# A nanobody against a Leptospira PF09969 family protein

The target, a PF09969 family protein from Leptospira or possibly one domain of it: MGKKIWTLREAKEVLPTIIEITSEYYEKCSVLAKELRASIYPENVMETKEAEIADLVQSWSGQMLALGLDVKGLWLVDFDHGKGYYCWTWGEDDVMYEHGYNDGFRSRKLIEKPSEDSDDGNQ

The starting nanobody, numbered sequentially along its chain like the target: QVQLQESGGGLVQAGGSLRLSCAASGSISIFKSVGWYRQAPGKQREFVAISYGESADYAGSVKGRFTISRDNAKNTVYLQMNSLEPEDTAVYYCNVDSILGDYWGQGTQVTVSA

Folding the sequences together gives this model.
């Protein structure tokens, strides 16, 4: 199956699922990270907990890939829209940002107004 | 819990190159991002470069001249600095934003002479 190309509408429609899945992984990782920062375990137990976090991150990444997303970093996914990426990270409640194929998260910018008013204004 | 050690700074003539290294304790696979910042005397710390895994972003003043990279096997992040200019003179800091928290190195001095 070829790589999915997203419309903004499709990205917004799937976002609740992305948020739900990501929230569960984020919470599990946060609990383990809190335990590791408290340093209350022997080294071998702490190494096991670090491995658990890595496994959770890999599992989360796999679920995002299965949805057709590009995983660009921890809790950070991109929707390939054919000319660049719509961009979302944990903590954002909507798909609001985009960036070019040669740009990254820090260079992302707000998506223009709905296409009816701004469709031909940018090209 | 995460400790960062920068190295590779020094004195270099304008037009020259340096490669900074940042060695991290622990696995870098749990890092959300790794980056480089710099602080010149009397100025605030400013962004230089950041990596979010497969992607990277750069400050406009260094884009095209600096490259961030990493070696996962060595848990090390690099900043290759080419075509250095006197205004690049600063203390360079490695930063990691991980699931475990936000961590900073001690910094390494880069001095670019005319």
């Amino acid at each position: 199956m070829g790589k999915k190309i997203w419309t903004l509408r499709e990205a917004k429609e799937v976002l609740p699922t992305i948020i739900e899945i990501t929230s569960e992984y984020y919470e599990k990782c946060s609990v383990l990270a809190k335990e590791l920062r408290a340093s209350i375990y022997p080294e071998n137990v702490m190494e096991t907990k670090e491995a658990e976090i890595a496994d959770l991150v890999q599992s989360w990444s796999g679920q995002m890939l299965a949805l057709g997303l590009d995983v660009k970093g921890l809790w950070l996914v991109d929707f390939d829209h054919g000319k660049g990426y719509y961009c979302w990270t944990w903590g954002e409640d909507d798909v609001m940002y985009e960036h070019g194929y040669n740009d990254g998260f820090r260079s992302r910018k707000l998506i223009e107004k709905p296409s009816e008013d701004s469709d031909d204004g940018n090209q | 819990q995460v400790q960062l050690q920068e190295s590779g700074g020094g004195l270099v003539q304008a037009g020259g190159s340096l490669r900074l290294s940042c060695a991290a304790s622990g696995s870098i696979s749990i890092f959300k991002s790794v980056g480089w910042y710099r602080q010149a005397p009397g100025k605030q710390r400013e962004f230089v470069a950041i990596s979010y895994g497969e992607s990277a972003d750069y400050a406009g003043s260094v884009k095209g001249r600096f490259t961030i990279s990493r070696d996962n096997a060595k848990n090390t992040v690099y900043l290759q600095m080419n075509s250095l200019e006197p205004e690049d003179t600063a203390v360079y800091y490695c930063n990691v934003d991980s699931i475990l928290g936000d961590y900073w190195g001690q910094g390494t001095q880069v001095t670019v002479s005319a």

All structures and binding effects here are model predictions, and experiments might show something different.

## The binder's three loops

Step 1 changes binder Ile30 to Thr and Lys32 to Met in CDR1, and Asp57 to Met in CDR2. The starting design is the reference, meaning the best design so far, and it has no reliable placement from which to read contacts. The variant is predicted to be a worse binder than the reference. Its placement is also uncertain, so contacts cannot explain the decline, and the edits are dropped.

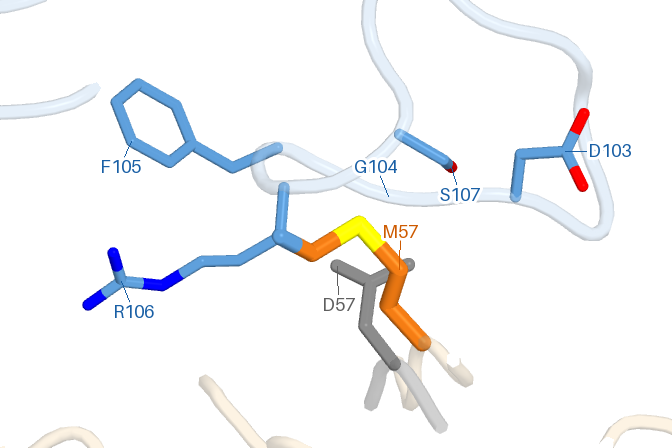
Asp57 to Met near target Asp103 to Ser107, with the old side chain gray, the new one orange and target residues blue. The close-ups each come from a single predicted structure, whose polar contacts are dashed; the description keeps to bonds found in a majority of the models.

Step 2 changes Tyr52 to Gln and Gly53 to Lys in CDR2, and Gly101 to Gln in CDR3, none with known contacts. The computed effect is unfavorable. The binder still finds no dependable position, and no single edit can be blamed.

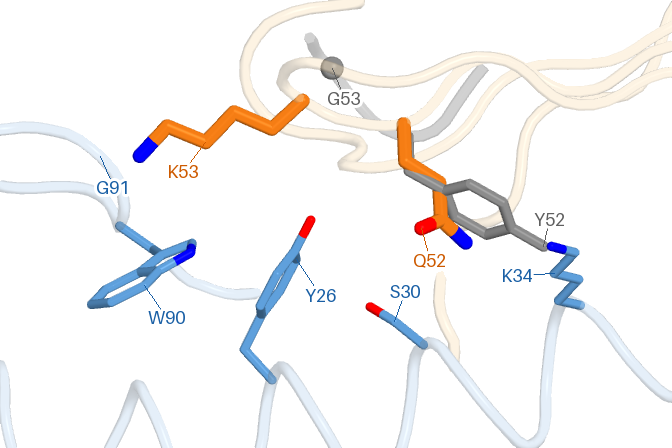
Tyr52 to Gln and Gly53 to Lys, with the old binder laid onto the new pose beside target Tyr26, Ser30, Lys34, Trp90 and Gly91.

## CDR2 and the surface facing it

Step 3 changes binder Ile50 to Phe, again with no earlier contacts to go by. In simulations, the variant is predicted to bind more favorably than the reference. A credible pose emerges, with Phe50 against target Phe105 and Arg106. An aromatic ring plausibly suits both, offering a broad surface to the neighboring ring and to the arginine's flat, charged end. Phe50 is carried forward.

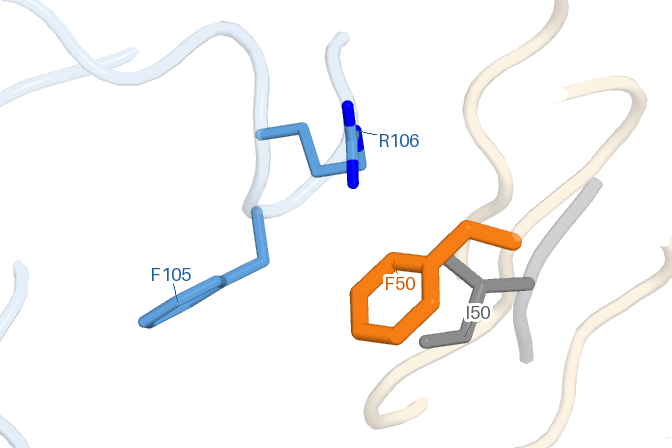
Ile50 to Phe beside target Phe105 and Arg106.

Step 4 changes binder Gly53 to Asp, where the glycine brushes target Lys72, Gly73 and Leu76. The predicted grip is far looser than before. The pose becomes uncertain, despite the chance of pairing with the lysine. This spot may lack room for a side chain, or the loop may need a backbone shape that favors glycine. Gly53 stays.

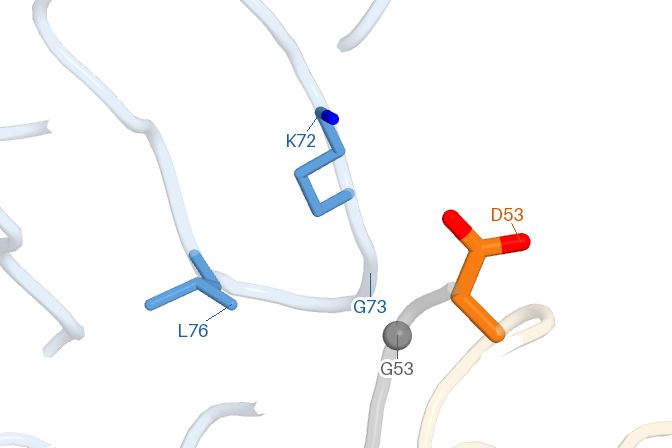
Gly53 to Asp near target Lys72, Gly73 and Leu76.

Step 5 changes binder Asp57 to Val. The aspartate lies against target Gly104 and Arg106 and hydrogen-bonds to the backbone of Phe105, Arg106 and Ser107, as well as to the serine's side chain. With valine, the binder likely ranks far below the reference. No reliable pose remains. A carboxylate can accept hydrogen bonds from successive backbone NH groups, which valine's side chain cannot, so this loop probably needs a polar partner. Asp57 is retained.

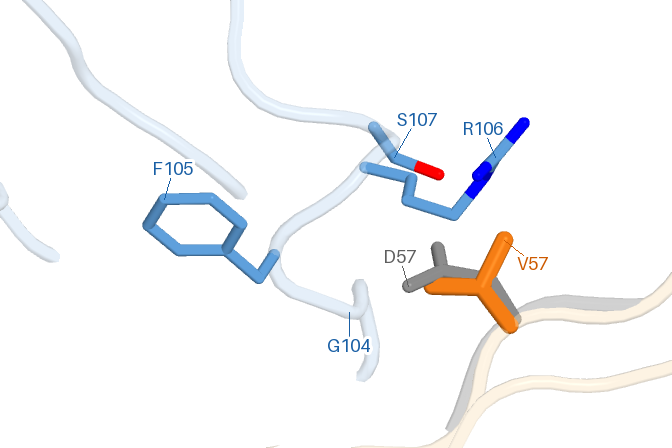
Asp57 to Val, with the variant laid onto the earlier design's pose beside target Gly104 to Ser107.

Step 6 changes binder Ala56 to Pro, at a position that only grazes target Gly104. The variant is predicted to be a far better binder than the reference. Proline makes the same faint contact, but binder Glu54 gains a salt bridge with target Lys72. Because proline restricts the backbone, it may hold CDR2 in a shape that presents its neighbors well. Pro56 joins the reference.

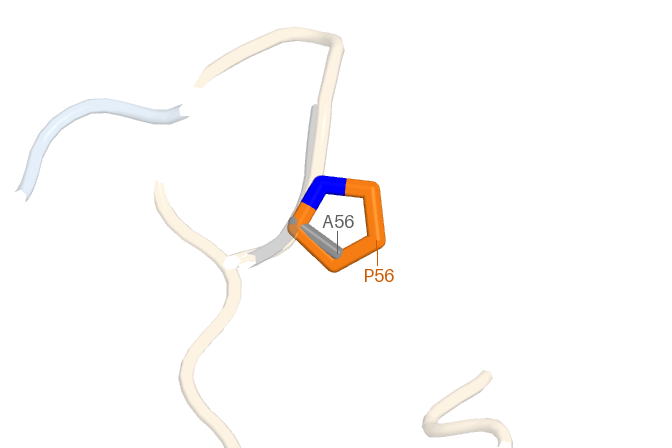
Ala56 to Pro, with no target residue close enough to be drawn.

Step 7 changes binder Tyr52 to Phe. The tyrosine rests on target Leu76 and Phe105 and hydrogen-bonds to Thr89 and the Leu74 backbone. The modelled effect is strongly unfavorable. Phenylalanine keeps the ring contacts but loses the hydrogen bonds. Since the residues differ only by a hydroxyl, that group appears to be an important anchor, and Tyr52 stays.

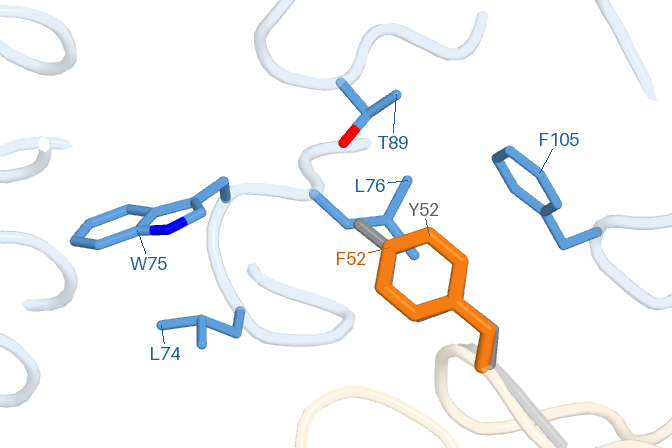
Tyr52 to Phe among target Leu74, Trp75, Leu76, Thr89 and Phe105.

Step 8 changes binder Asp57 to Ala, where the aspartate still engages the target loop from Gly104 to Ser107. In the modelled complex, the variant is expected to bind far less favorably than the reference. The placement again turns uncertain. Alanine is too small for crowding to be a likely cause, so this result and the valine result both point to the missing carboxylate.

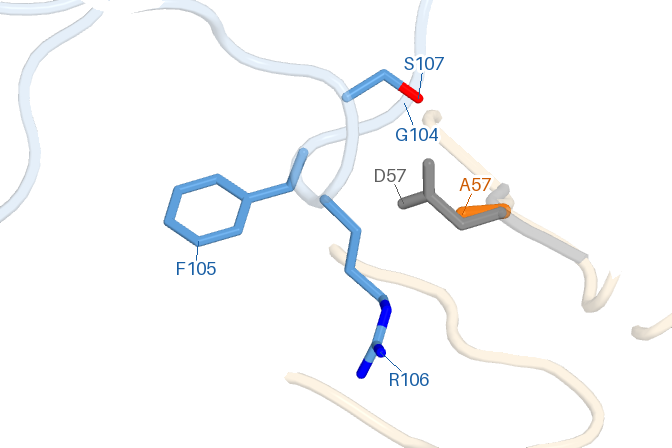
Asp57 to Ala, with the variant laid onto the earlier design's pose beside target Gly104 to Ser107.

## CDR3, CDR1 and the sides of CDR2

Step 9 changes binder Tyr103 to Lys in CDR3, where the tyrosine has no lasting contact with the target. The computed grip is much looser than before. Lysine makes no lasting contact either, yet binder Phe50 loses target Phe105, and the backbone of binder Leu100 loses its hydrogen bond to target Arg37. The effect seems indirect, perhaps a new positive charge unsettling CDR3 near that arginine. The edit is discarded.

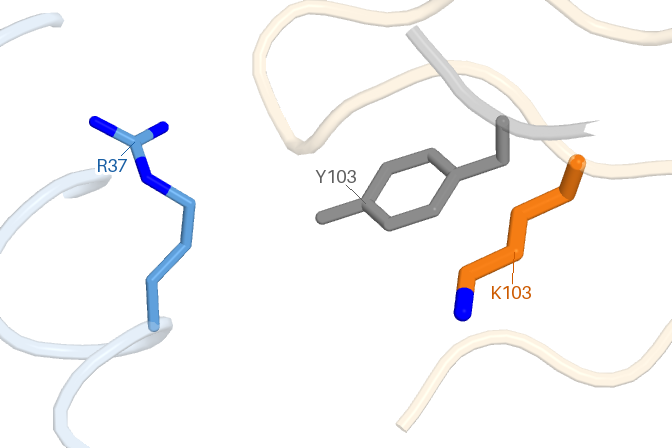
Tyr103 to Lys, shown with target Arg37.

Step 10 changes binder Gly26 to Pro, Tyr52 to Val and Ser55 to Ala. Gly26 in CDR1 has no steady partner, Tyr52 bonds to target Leu74 and Thr89, and Ser55 hydrogen-bonds to the backbone of target Asn102. With these edits, the binder likely ranks far below the reference. It has no dependable pose. Losing the tyrosine could be enough, given step 7, but the edits cannot be separated, and none is kept.

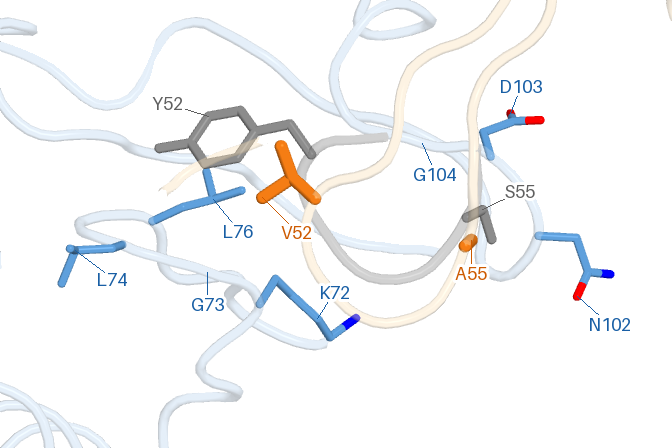
Tyr52 to Val and Ser55 to Ala near target Lys72 to Leu74, Leu76 and Asn102 to Gly104.

Step 11 changes binder Lys32 to Tyr, where the lysine lies against target Leu74. The variant is predicted to be a far worse binder than the reference. Its position on the target becomes unclear. Lysine's slender, flexible chain may fit along the leucine in a way that a rigid ring cannot. Lys32 remains.

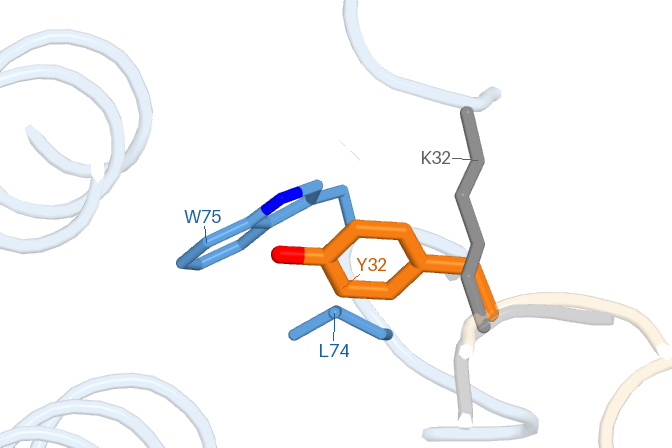
Lys32 to Tyr, with the variant laid onto the earlier design's pose beside target Leu74 and Trp75.

Step 12 changes binder Ile99 to Ala in CDR3. The isoleucine nestles against target Cys29 and Ile53, both in helices, and Leu74. The predicted effect is strongly unfavorable. Alanine only skims target Ala33, Ile53 and Leu74, probably leaving this hydrophobic patch underfilled, so Ile99 stays.

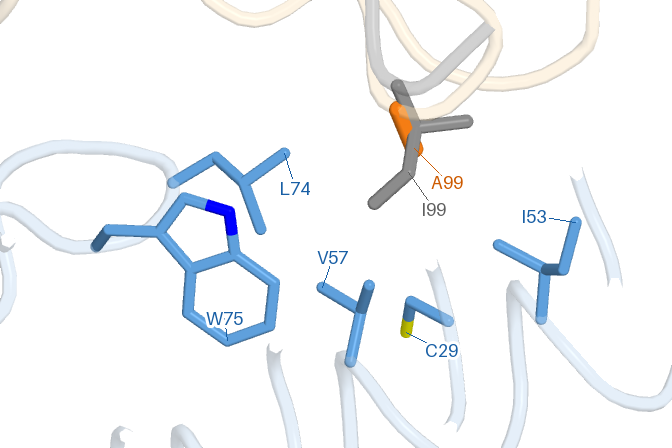
Ile99 to Ala among target Cys29, Ile53, Val57, Leu74 and Trp75.

Step 13 changes binder Ser55 to Tyr, replacing the side chain that bonds to the target's Asn102 backbone. In simulations, the variant is predicted to bind much less favorably than the reference. Tyrosine reaches target Lys72, Leu76, Asp78, His99, Gly104 and Phe105 and hydrogen-bonds to Asp78, while binder Ile30 loses target Val57. The long ring may push the binder out of position, so wider contact need not mean a better fit. The edit is dropped.

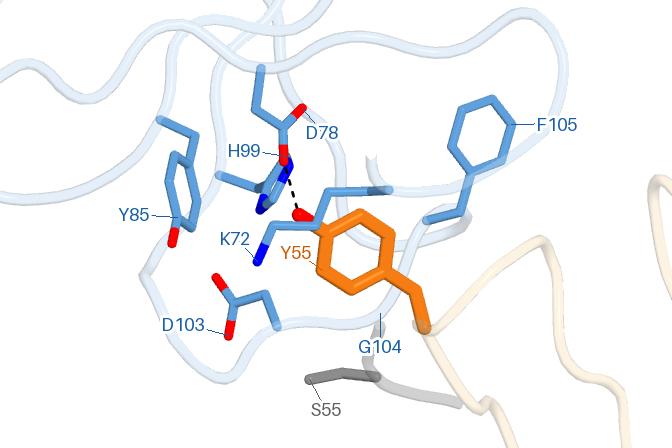
Ser55 to Tyr among target Lys72, Asp78, Tyr85, His99 and Asp103 to Phe105.

Step 14 changes binder Ser29 to Asn in CDR1, where the serine has no persistent target contact. The modelled grip is about as tight as before. Asparagine finds no partner either. Binder Ile30 again loses target Val57, which suggests that this contact alone matters little. The reference keeps Ser29.

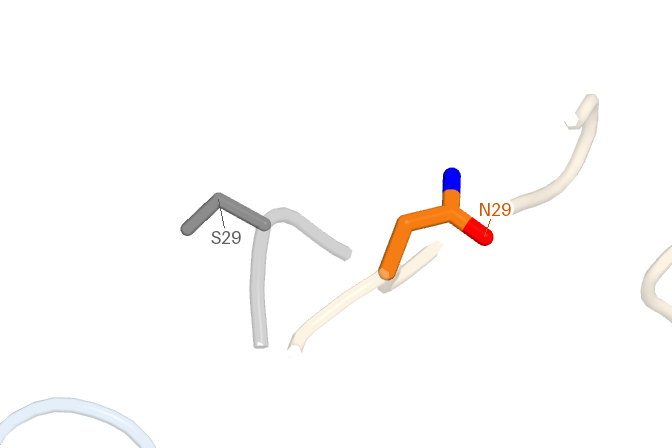
Ser29 to Asn, with no target residue near enough to be drawn.

Step 15 changes binder Glu54 to Lys, where the glutamate lies against target Lys72 and forms a salt bridge with it. With lysine, the binder likely ranks far below the reference. The new side chain hardly meets Lys72, and binder Ile30 leaves target Val57. Replacing attraction with repulsion is the probable cause, and Glu54 is retained.

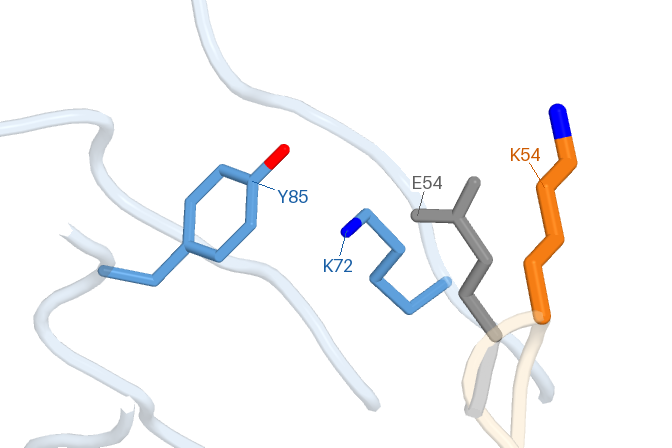
Glu54 to Lys near target Lys72 and Tyr85.

Step 16 changes binder Ile99 to Phe, in the patch formed by target Cys29, Ile53 and Leu74. The variant is predicted to be a much worse binder than the reference. The ring keeps those contacts and adds target Ala33, and binder Tyr52 now rests on target Leu74, but binder Ile30 loses target Ala54 and Val57. Phenylalanine may wedge CDR1 away from the helix. Taken with the alanine result, this suggests a site sized for isoleucine, which stays.

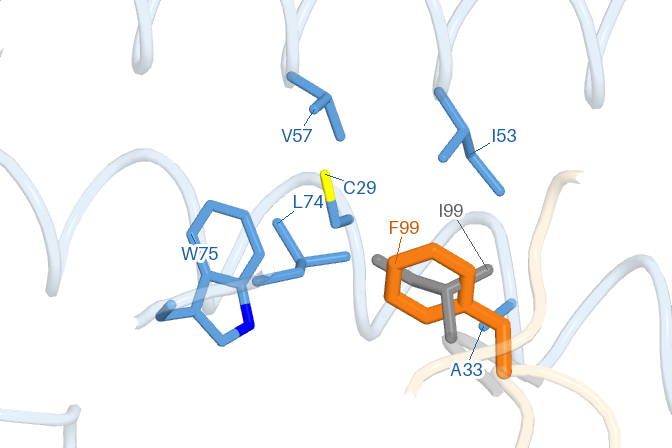
Ile99 to Phe among target Cys29, Ala33, Ile53, Val57, Leu74 and Trp75.

## Edits across the loops

Step 17 changes binder Ile28 to Lys, Ser55 to Ile and Tyr103 to Asn. Ile28 grazes target Glu50, Ser55 bonds to the backbone of target Asn102, and Tyr103 has no steady partner. The computed effect is favorable. Lys28 lies against Glu50 and hydrogen-bonds to it through the binder's backbone, Ile55 settles along target Asn102, Asp103 and Gly104, and Asn103 remains out of steady contact. Either new contact could help, but no edit can be credited alone. Evidently neither the Ser55 hydrogen bond nor the Tyr103 ring is indispensable. All three edits are carried forward.

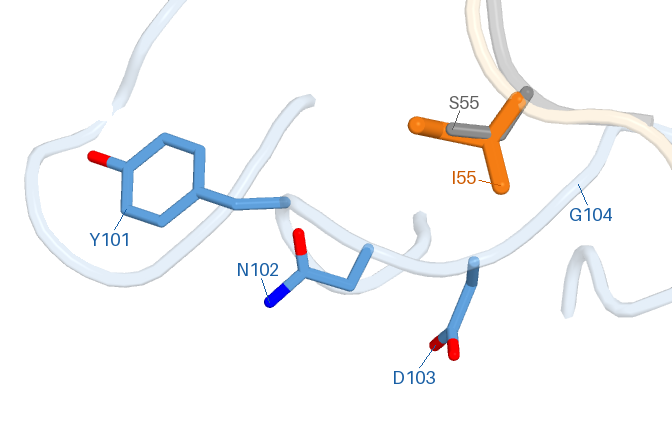
Ser55 to Ile beside target Tyr101, Asn102, Asp103 and Gly104.

Step 18 changes binder Ile30 to Trp, Tyr52 to Val and Gly53 to Trp. Ile30 rests on target Ile53, Ala54 and Val57, Tyr52 bonds to target Leu74 and Thr89, and Gly53 brushes target Lys72 and Leu76. In simulations, the variant's predicted binding is far less favorable than that of the reference. No reliable pose survives. The missing hydroxyl and the bulk replacing glycine echo steps 7 and 4, though the blame cannot be divided. The edits are discarded.

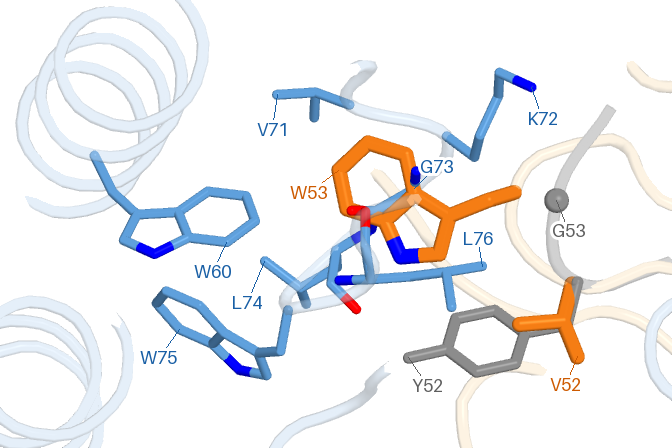
Tyr52 to Val and Gly53 to Trp, with the variant laid onto the earlier design's pose beside target Trp60 and Val71 to Leu76.

## The whole interface

The best design is that of step 17, carrying Ile28 to Lys, Ile50 to Phe, Ser55 to Ile, Ala56 to Pro and Tyr103 to Asn. It is predicted to bind far better than the start, with a confidently modelled interface.

Its sequence: QVQLQESGGGLVQAGGSLRLSCAASGSKSIFKSVGWYRQAPGKQREFVAFSYGEIPDYAGSVKGRFTISRDNAKNTVYLQMNSLEPEDTAVYYCNVDSILGDNWGQGTQVTVSA

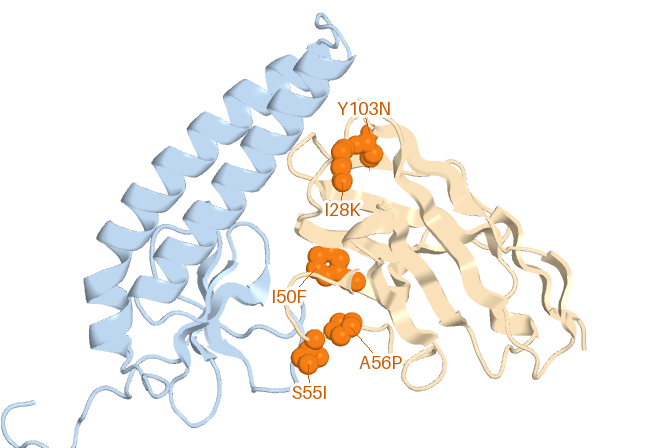
The whole final complex, with the target pale blue, the binder pale orange and the side chains that differ from the start as orange spheres.

The predictions favor a binder built around CDR2. Target Phe105 and Arg106 suit an aromatic ring at binder position 50, with framework Phe47 also against the arginine. Binder Tyr52 supplies a hydroxyl for target Leu74 and Thr89, Asp57 a carboxylate for the loop ending at target Ser107, and Glu54 a negative charge for target Lys72. Glycine at 53 and proline at 56 appear to support this arrangement, and isoleucine is accommodated at 55.

Along the target's helices, the models favor a medium-sized aliphatic side chain at binder position 99. The best design also places Ile30 against target Ile53, Ala54 and Val57, Leu100 against Ala33, Leu36 and Arg37, Lys28 against Glu50, and Lys32 against nearby Leu74, though these binder residues are less well tested.

In the binder, the predictions argue against removing the polar groups at 52 and 57, adding a side chain at 53, shrinking 99, placing lysine at 54 or 103, and putting aromatic rings at 32, 55 or 99, even where they touch more of the target.